Biochemist: The target is a tail fiber protein, or possibly one domain of it, and the binder is a 69-residue minibinder.

The target sequence is MSLNLTQLGYRKLHSHVATVLHSGTHQIVFQKKNGDIRVIQGTLDPGVLAQKLGDAFDETSVRVIDESVKTSLPVYDVELNDWRSFSLDNVIGIDGININTLLKHAQINLEEE

The starting binder is QEEEEALEEFRELLEIAAKLSPPYGKTIEKSWENYQKGDIDVDPEEFVEDMLEIARSYLIAYYRKKARQ

Predicted starting complex, target first:
Amino acid sequence: MSLNLTQLGYRKLHSHVATVLHSGTHQIVFQKKNGDIRVIQGTLDPGVLAQKLGDAFDETSVRVIDESVKTSLPVYDVELNDWRSFSLDNVIGIDGININTLLKHAQINLEEE
Amino acid sequence: QEEEEALEEFRELLEIAAKLSPPYGKTIEKSWENYQKGDIDVDPEEFVEDMLEIARSYLIAYYRKKARQ
Repeated sequence: MSLNLTQLGYRKLHSHVATVLHSGTHQIVFQKKNGDIRVIQGTLDPGVLAQKLGDAFDETSVRVIDESVKTSLPVYDVELNDWRSFSLDNVIGIDGININTLLKHAQINLEEE
Repeated sequence: QEEEEALEEFRELLEIAAKLSPPYGKTIEKSWENYQKGDIDVDPEEFVEDMLEIARSYLIAYYRKKARQ
């Protein structure tokens, strides 16, 4: 369910996931509270966004580093051609890399803090 | 009641941004409809914050284009 990270932990995870999504399109797998598994083909890649949105969207202003401690991210869903929102607390994995490994990549130790 | 008040506040914020940038408004209308289908468990406040985060990119593009006309 909830990852129960510190504020610093959520900032690190948020930044890491945003960085991953900034390069290409990725399979994001998450579990809803009712147990259902959902998949988004999502991206924050400026090149993909420019291709999909054209001159309606300034892809150069997409930020990778965020100082907020949000538990959610916006992501462009390339299958729906629409912006979605997803919660980091619900993520099972990205591109087959499970949430525990993503936490290690973001340099988050669950035993700290 | 708190949920209804939060949703009304979110709609007001989205309407303001939509007036500032018509392309953003069209995008948010679609995104809001998809959110209401309930296939992702995100609180309404988080949804609005995420949608407002992308608003800047739409607004920059829209007004940069108008400045060049």

Where does it sit?

Structural biologist: On strands carrying target Pro74, Trp83 and Ser85, and on neighboring loops carrying Lys33 and Phe57. The binder uses its second and third helices and the loop between them. All structures and outcomes here are computed, not measured. Each trial is compared with the parent, the best design so far.

Biochemist: Met51, in the binder's third helix, lies against target Trp83. How does M51F look for binding?

Structural biologist: Unremarkable, with predicted binding unchanged. Phe51 meets target Trp83 and Arg84, but polar contacts elsewhere lapse, perhaps cancelling any gain. Met51 stays.

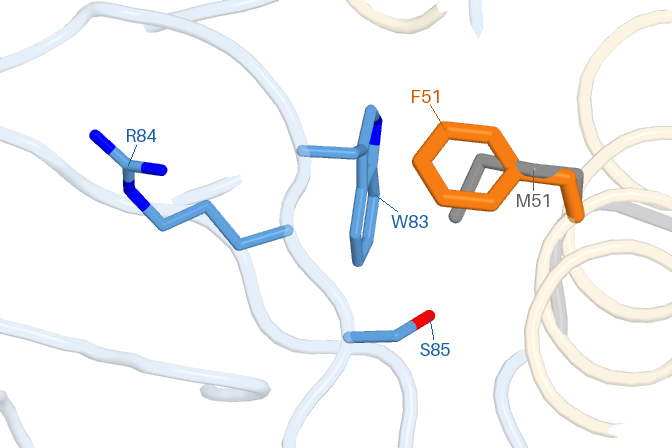
M51F near target Trp83, Arg84 and Ser85, with the old side chain gray, the new one orange and target residues blue. The close-ups each come from a single predicted structure, whose polar contacts are dashed; the text counts only contacts that most of the models share.

Biochemist: Tyr58, on the same helix, contacts target Ala56, Phe57 and Trp83, hydrogen-bonding to the last. Is this binder improved by Y58H?

Structural biologist: It appears not; predicted binding worsens. His58 touches target Phe57 and bonds to Ala56's backbone, but loses Trp83. A smaller, more polar ring probably suits these aromatic neighbors less.

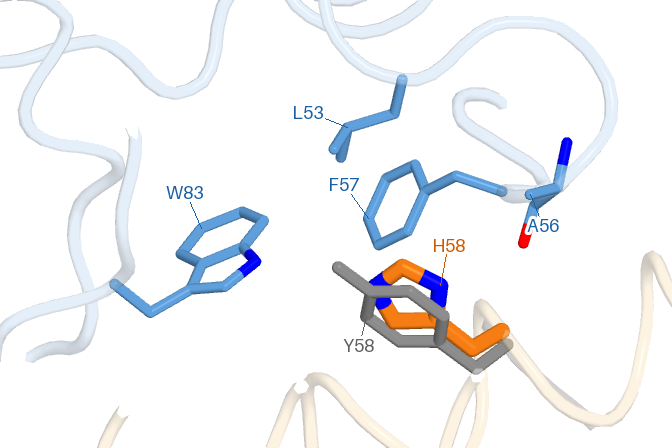
Y58H beside target Ala56, Phe57 and Trp83.

Biochemist: Ser31, in the binder's second helix, hydrogen-bonds to target Trp83's backbone. Is the S31R variant predicted to bind more strongly?

Structural biologist: No, more weakly. Arg31 bonds to target Ser85 instead, while binder Ile40 and Asp50 stop packing there. The long side chain may crowd them.

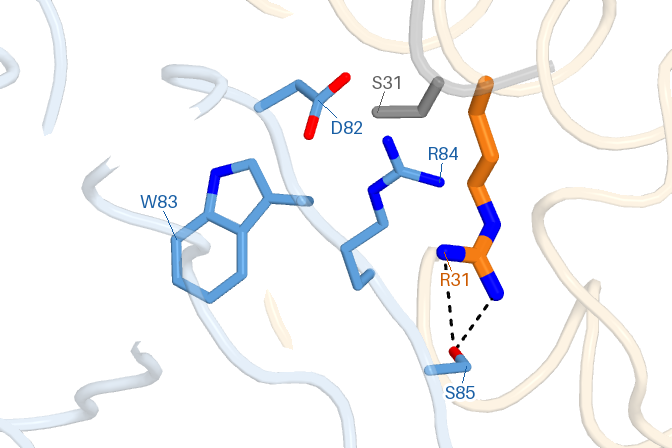
S31R with target Trp83, Arg84 and Ser85.

Biochemist: Binder Ile54, in the third helix, rests on target Pro74 and Trp83. How does I54F look?

Structural biologist: Very poor; predicted binding deteriorates sharply, and no reliable pose emerges. The ring is probably too bulky for that space.

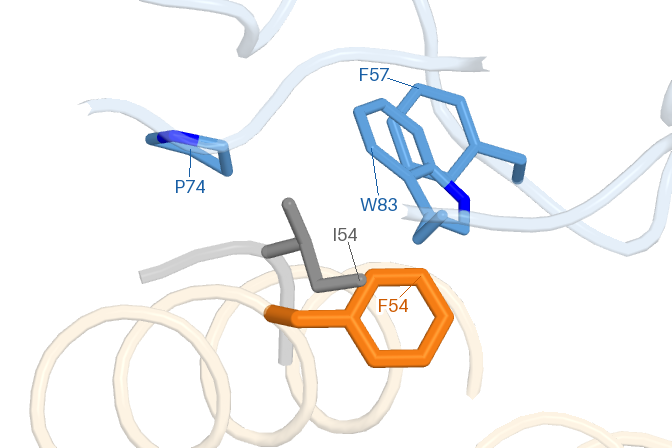
I54F near target Phe57, Pro74 and Trp83.

Biochemist: On that helix, Glu46 hydrogen-bonds to target Thr71, while Asp50 pairs with target Lys70 and bonds to Ser72, Ser85 and Leu73's backbone. Do E46Q and D50W together improve the binder?

Structural biologist: It appears not; predicted binding is far worse, with the placement uncertain. Tryptophan seems unlikely to sustain that polar network, though neither mutation is isolated.

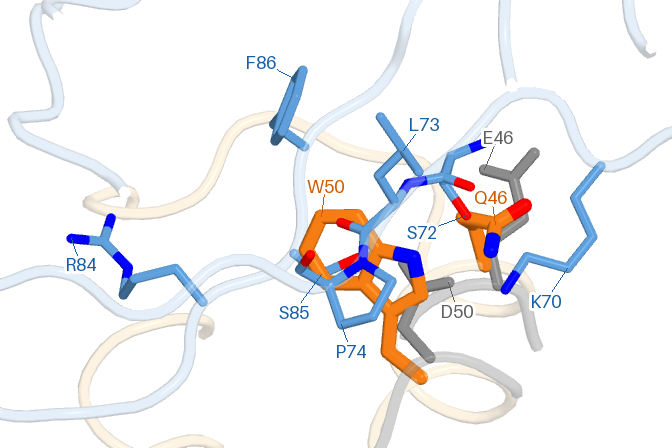
D50W and E46Q, with target Lys70, Ser72 and Ser85.

Biochemist: Back to binder Ile54, against target Pro74 and Trp83. Is I54T predicted to bind more strongly?

Structural biologist: No, far more weakly, without a dependable pose. Threonine keeps the branching, but its hydroxyl likely suits this nonpolar patch badly.

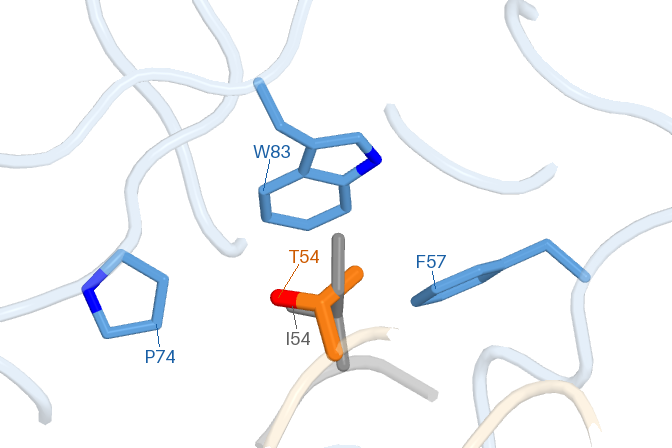
I54T beside target Phe57, Pro74 and Trp83.

Biochemist: Ile40, in the binder's loop, leans on target Arg84 and Ser85. How does I40D look?

Structural biologist: Predicted binding is about the same. Asp40 keeps that packing and forms a salt bridge with target Arg84, but binder Asp39 loses its own, so it may be a simple trade. Ile40 stays.

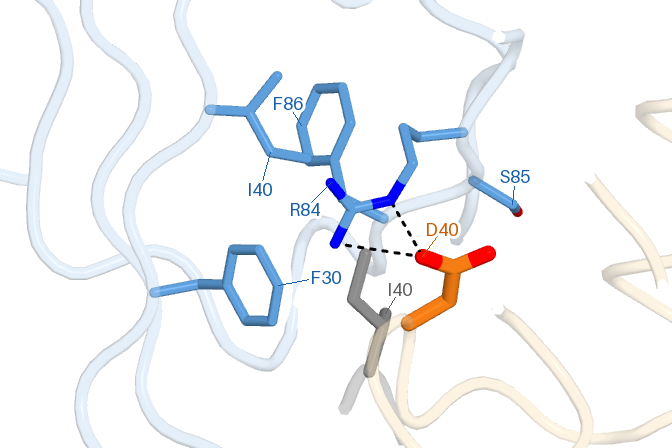
I40D near target Arg84, Ser85 and Phe86.

Biochemist: Binder Tyr58 contacts target Ala56, Phe57 and Trp83, and Arg64, farther along the helix, pairs with target Asp58. Is the binder improved by Y58F with R64Y?

Structural biologist: Apparently not; predicted binding worsens and the pose shifts. Phe58 meets target Leu53 and Phe57, and Tyr64 moves to target Pro46 and Gly47. Losing the salt bridge may matter, but this pair alone cannot tell us.

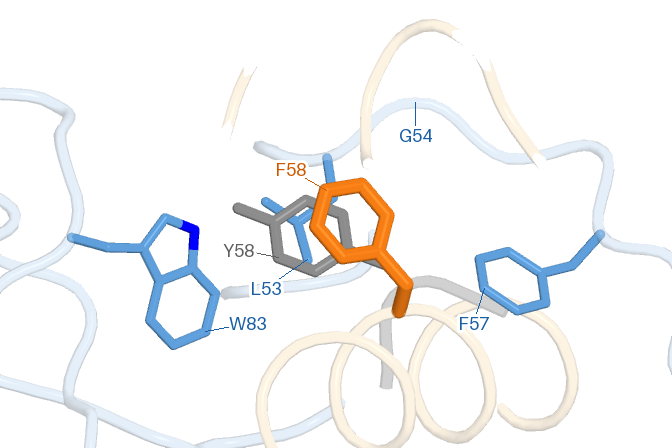
Y58F with target Leu53, Phe57 and Trp83.

Biochemist: Lys30, in the binder's second helix, bonds to the target backbone at Leu80 and Asn81, and binder Asp50 engages target Lys70, Ser72 and Ser85. Is K30R with D50E predicted to bind more strongly?

Structural biologist: No, much more weakly, and the docking is unresolved. Glutamate keeps the charge but may overshoot aspartate's partners; Arg30 could also contribute.

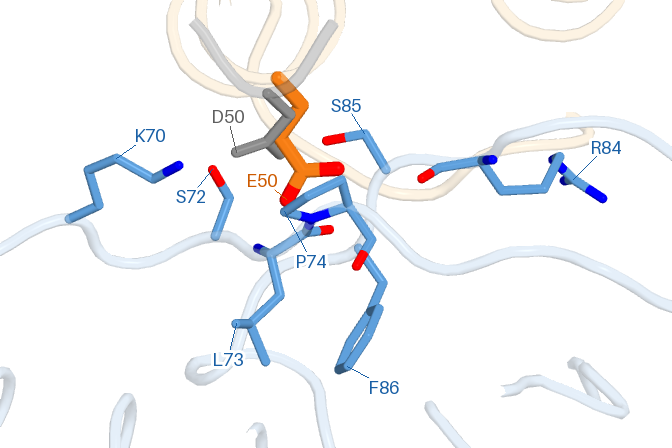
D50E near target Lys70, Ser72 and Ser85.

Biochemist: How does I54Q look, where the binder's isoleucine meets target Pro74 and Trp83?

Structural biologist: Very poor; predicted binding falls steeply, with no trustworthy pose. As with threonine, a polar group is probably costly to bury here.

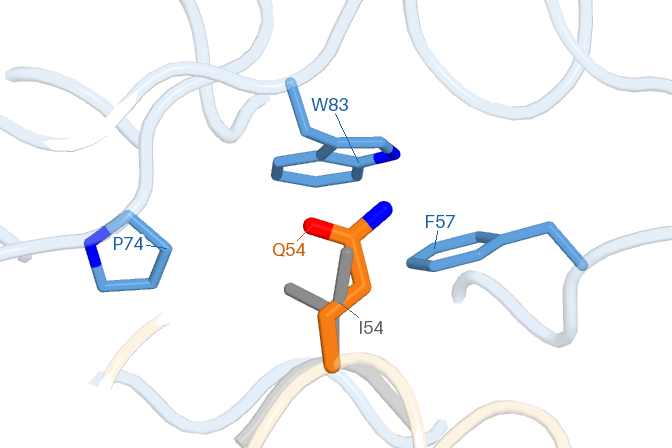
I54Q with target Phe57, Pro74 and Trp83.

Biochemist: Binder Ser31 still bonds to target Trp83's backbone. Is the design improved by S31G?

Structural biologist: It appears so; predicted binding improves, and this becomes the parent. Gly31 has no lasting target contact, but the binder's loop rearranges its contacts: Ile40 gains packing and a backbone hydrogen bond with target Lys33, and Asp41 reaches target Phe30. Some other hydrogen bonds go. Removing the side chain may let the loop settle better.

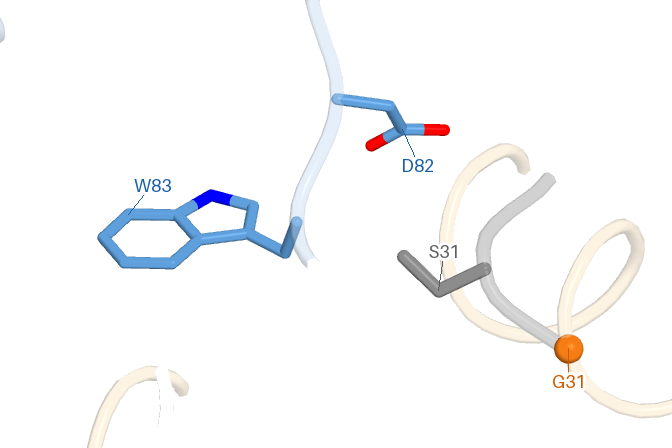
S31G beside target Asp82 and Trp83.

Biochemist: Binder Lys30 now only grazes target Asp82. Is K30Q predicted to bind more strongly?

Structural biologist: No, it appears comparable. Gln30 is just as peripheral, so the charge probably contributes little. Lys30 stays.

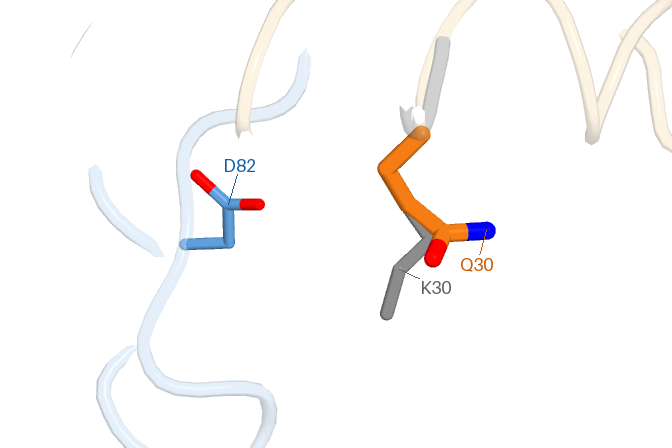
K30Q near target Asp82.

Biochemist: In the binder's third helix, Arg56 sits near the similarly charged target Arg63, and Ala61 touches target Ala56 and Phe57. How do R56Y and A61E look together?

Structural biologist: Poor; predicted binding deteriorates. Tyr56 finds no stable partner, Glu61 meets target Ala56 and Thr60, and binder Pro23 and Thr27 lose their packing. A large, charged residue may fit badly at binder position 61, though the effects aren't separated.

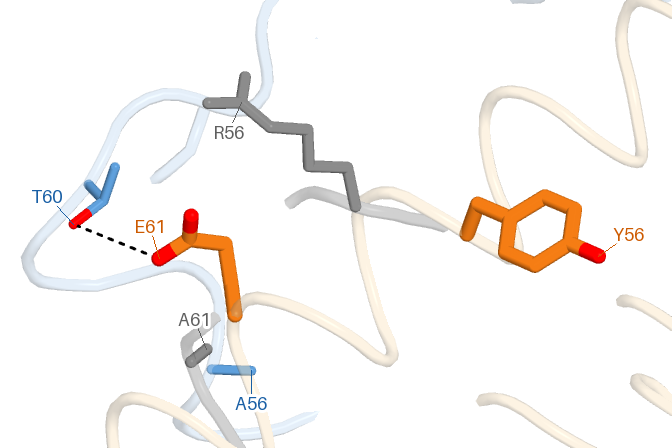
A61E and R56Y, with target Ala56 and Thr60.

Biochemist: Asp39, in the binder's loop, pairs with target Lys32 and Arg38, and binder Ala61 still touches target Ala56 and Phe57. Does D39K with A61E improve things?

Structural biologist: It appears not; predicted binding is far worse, with no settled pose. Lys39 would face positive charges and Glu61 would approach target Asp55 and Asp58, so either could be repelled.

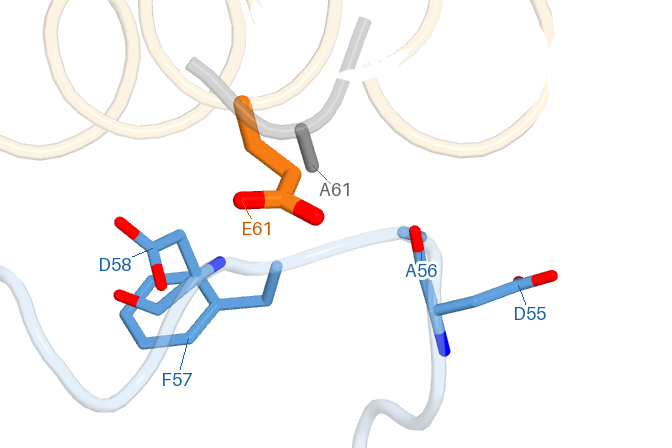
A61E near target Asp55, Ala56, Phe57 and Asp58.

Biochemist: Binder Asp41 touches target Phe30 and forms salt bridges with Arg38 and Arg84. Is D41Q predicted to bind more strongly?

Structural biologist: No, far more weakly, and its placement is doubtful. Neutral glutamine cannot form salt bridges, which suggests the loop relies on this charge.

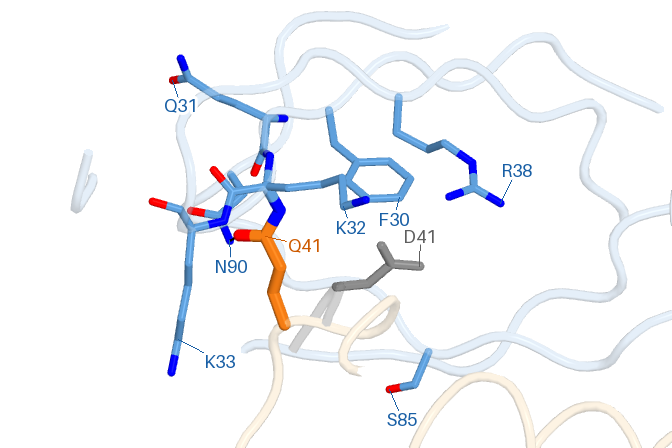
D41Q with target Phe30, Lys33 and Arg38.

Biochemist: In this parent, Tyr58 lies on target Phe57 and hydrogen-bonds to Trp83. How does Y58F look alone?

Structural biologist: Unremarkable, with modelled binding unchanged. Phe58 packs against both target aromatics, so the hydroxyl seems dispensable. That casts suspicion on R64Y earlier, although the parent differed. Tyr58 stays.

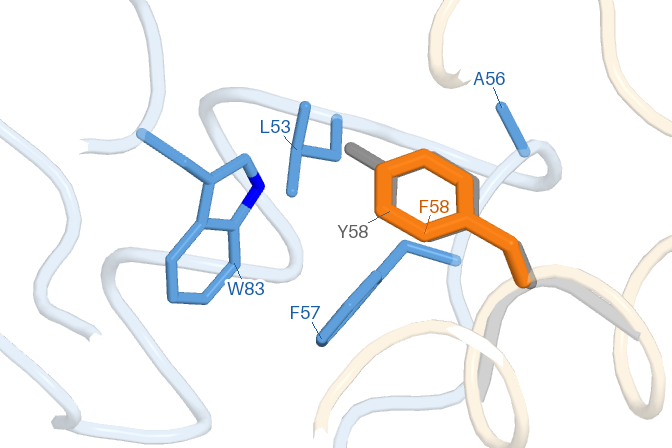
Y58F beside target Ala56, Phe57 and Trp83.

Biochemist: Is the binder improved by Y58E, at that same contact with target Phe57 and Trp83?

Structural biologist: It appears not; predicted binding worsens greatly. Glu58 touches target Ala56 and Phe57 but not Trp83, and nearby packing thins. A carboxylate likely substitutes poorly for a ring here.

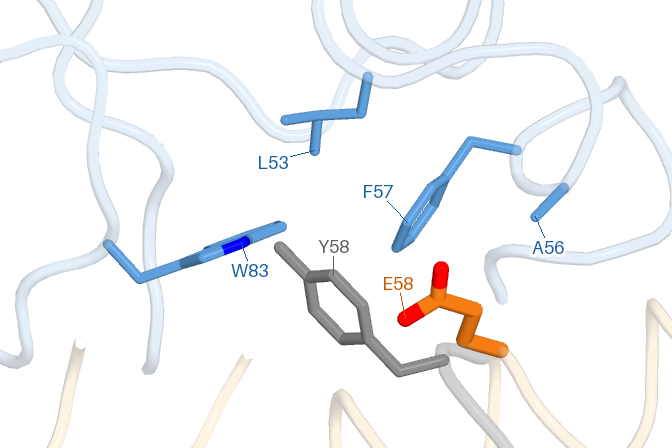
Y58E near target Ala56, Phe57 and Trp83.

Biochemist: Pro23, in the binder's second helix, touches target Ala56, and binder Ile54 rests on target Pro74 and Trp83. Is P23R with I54V predicted to bind more strongly?

Structural biologist: Yes, it appears to, and both mutations are carried forward. Arg23 hydrogen-bonds to target Tyr76 and Asn81's backbone, Val54 preserves the nonpolar packing, and binder Tyr24 replaces Thr27 against target Trp83. The new bonds may help, but neither mutation can take the credit alone.

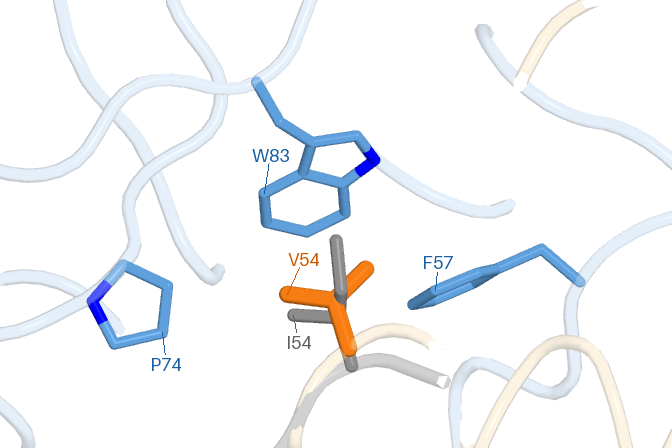
I54V with target Phe57, Pro74 and Trp83.

Biochemist: Binder Lys30 now has no persistent partner, while Tyr58 contacts target Ala56, Phe57 and Trp83. How do K30R and Y58L look together?

Structural biologist: Very poor; predicted binding drops sharply. Arg30 gains a salt bridge with target Asp82, but Leu58 retains only Phe57, and binder Arg23 leaves target Tyr76 and Asn81. Losing the ring is a plausible cause, though it isn't isolated.

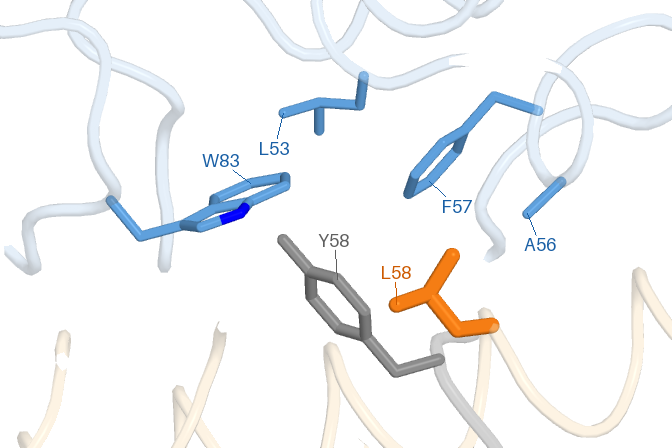
Y58L beside target Ala56, Phe57 and Trp83.

Biochemist: Which design comes out best overall?

Structural biologist: The one carrying P23R, S31G and I54V, which is predicted to bind better than the start, with a confidently modelled interface.

Its sequence is QEEEEALEEFRELLEIAAKLSPRYGKTIEKGWENYQKGDIDVDPEEFVEDMLEVARSYLIAYYRKKARQ

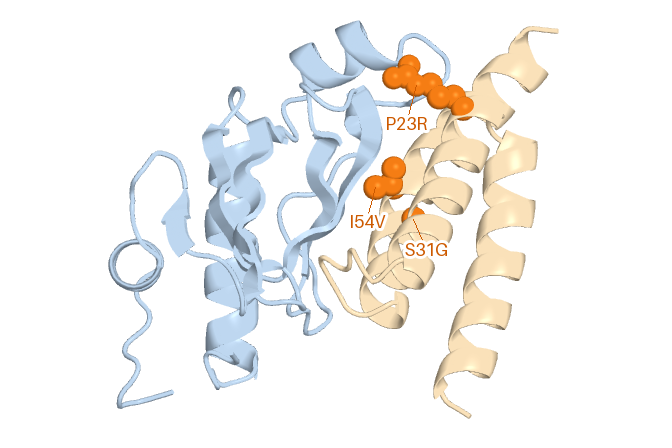
The final complex, with the target pale blue, the binder pale orange and side chains that differ from the start as orange spheres.

Biochemist: So what does this target want from a binder?

Structural biologist: The predictions favor a compact, branched hydrophobe at binder position 54, against target Pro74 and Trp83, and tyrosine or phenylalanine at 58, beside target Phe57. They favor aspartate at binder position 41, facing target Arg38 and Arg84, and glycine at 31.

On evidence from paired mutations only, they also favor binder Arg23 and keeping Asp39, Asp50, Ala61 and Arg64. Binder positions 30, 40 and 51 each tolerate a substitution without a predicted gain. They argue against polar or aromatic side chains at binder position 54, histidine or glutamate at 58, arginine at 31, and removing the charge at 41.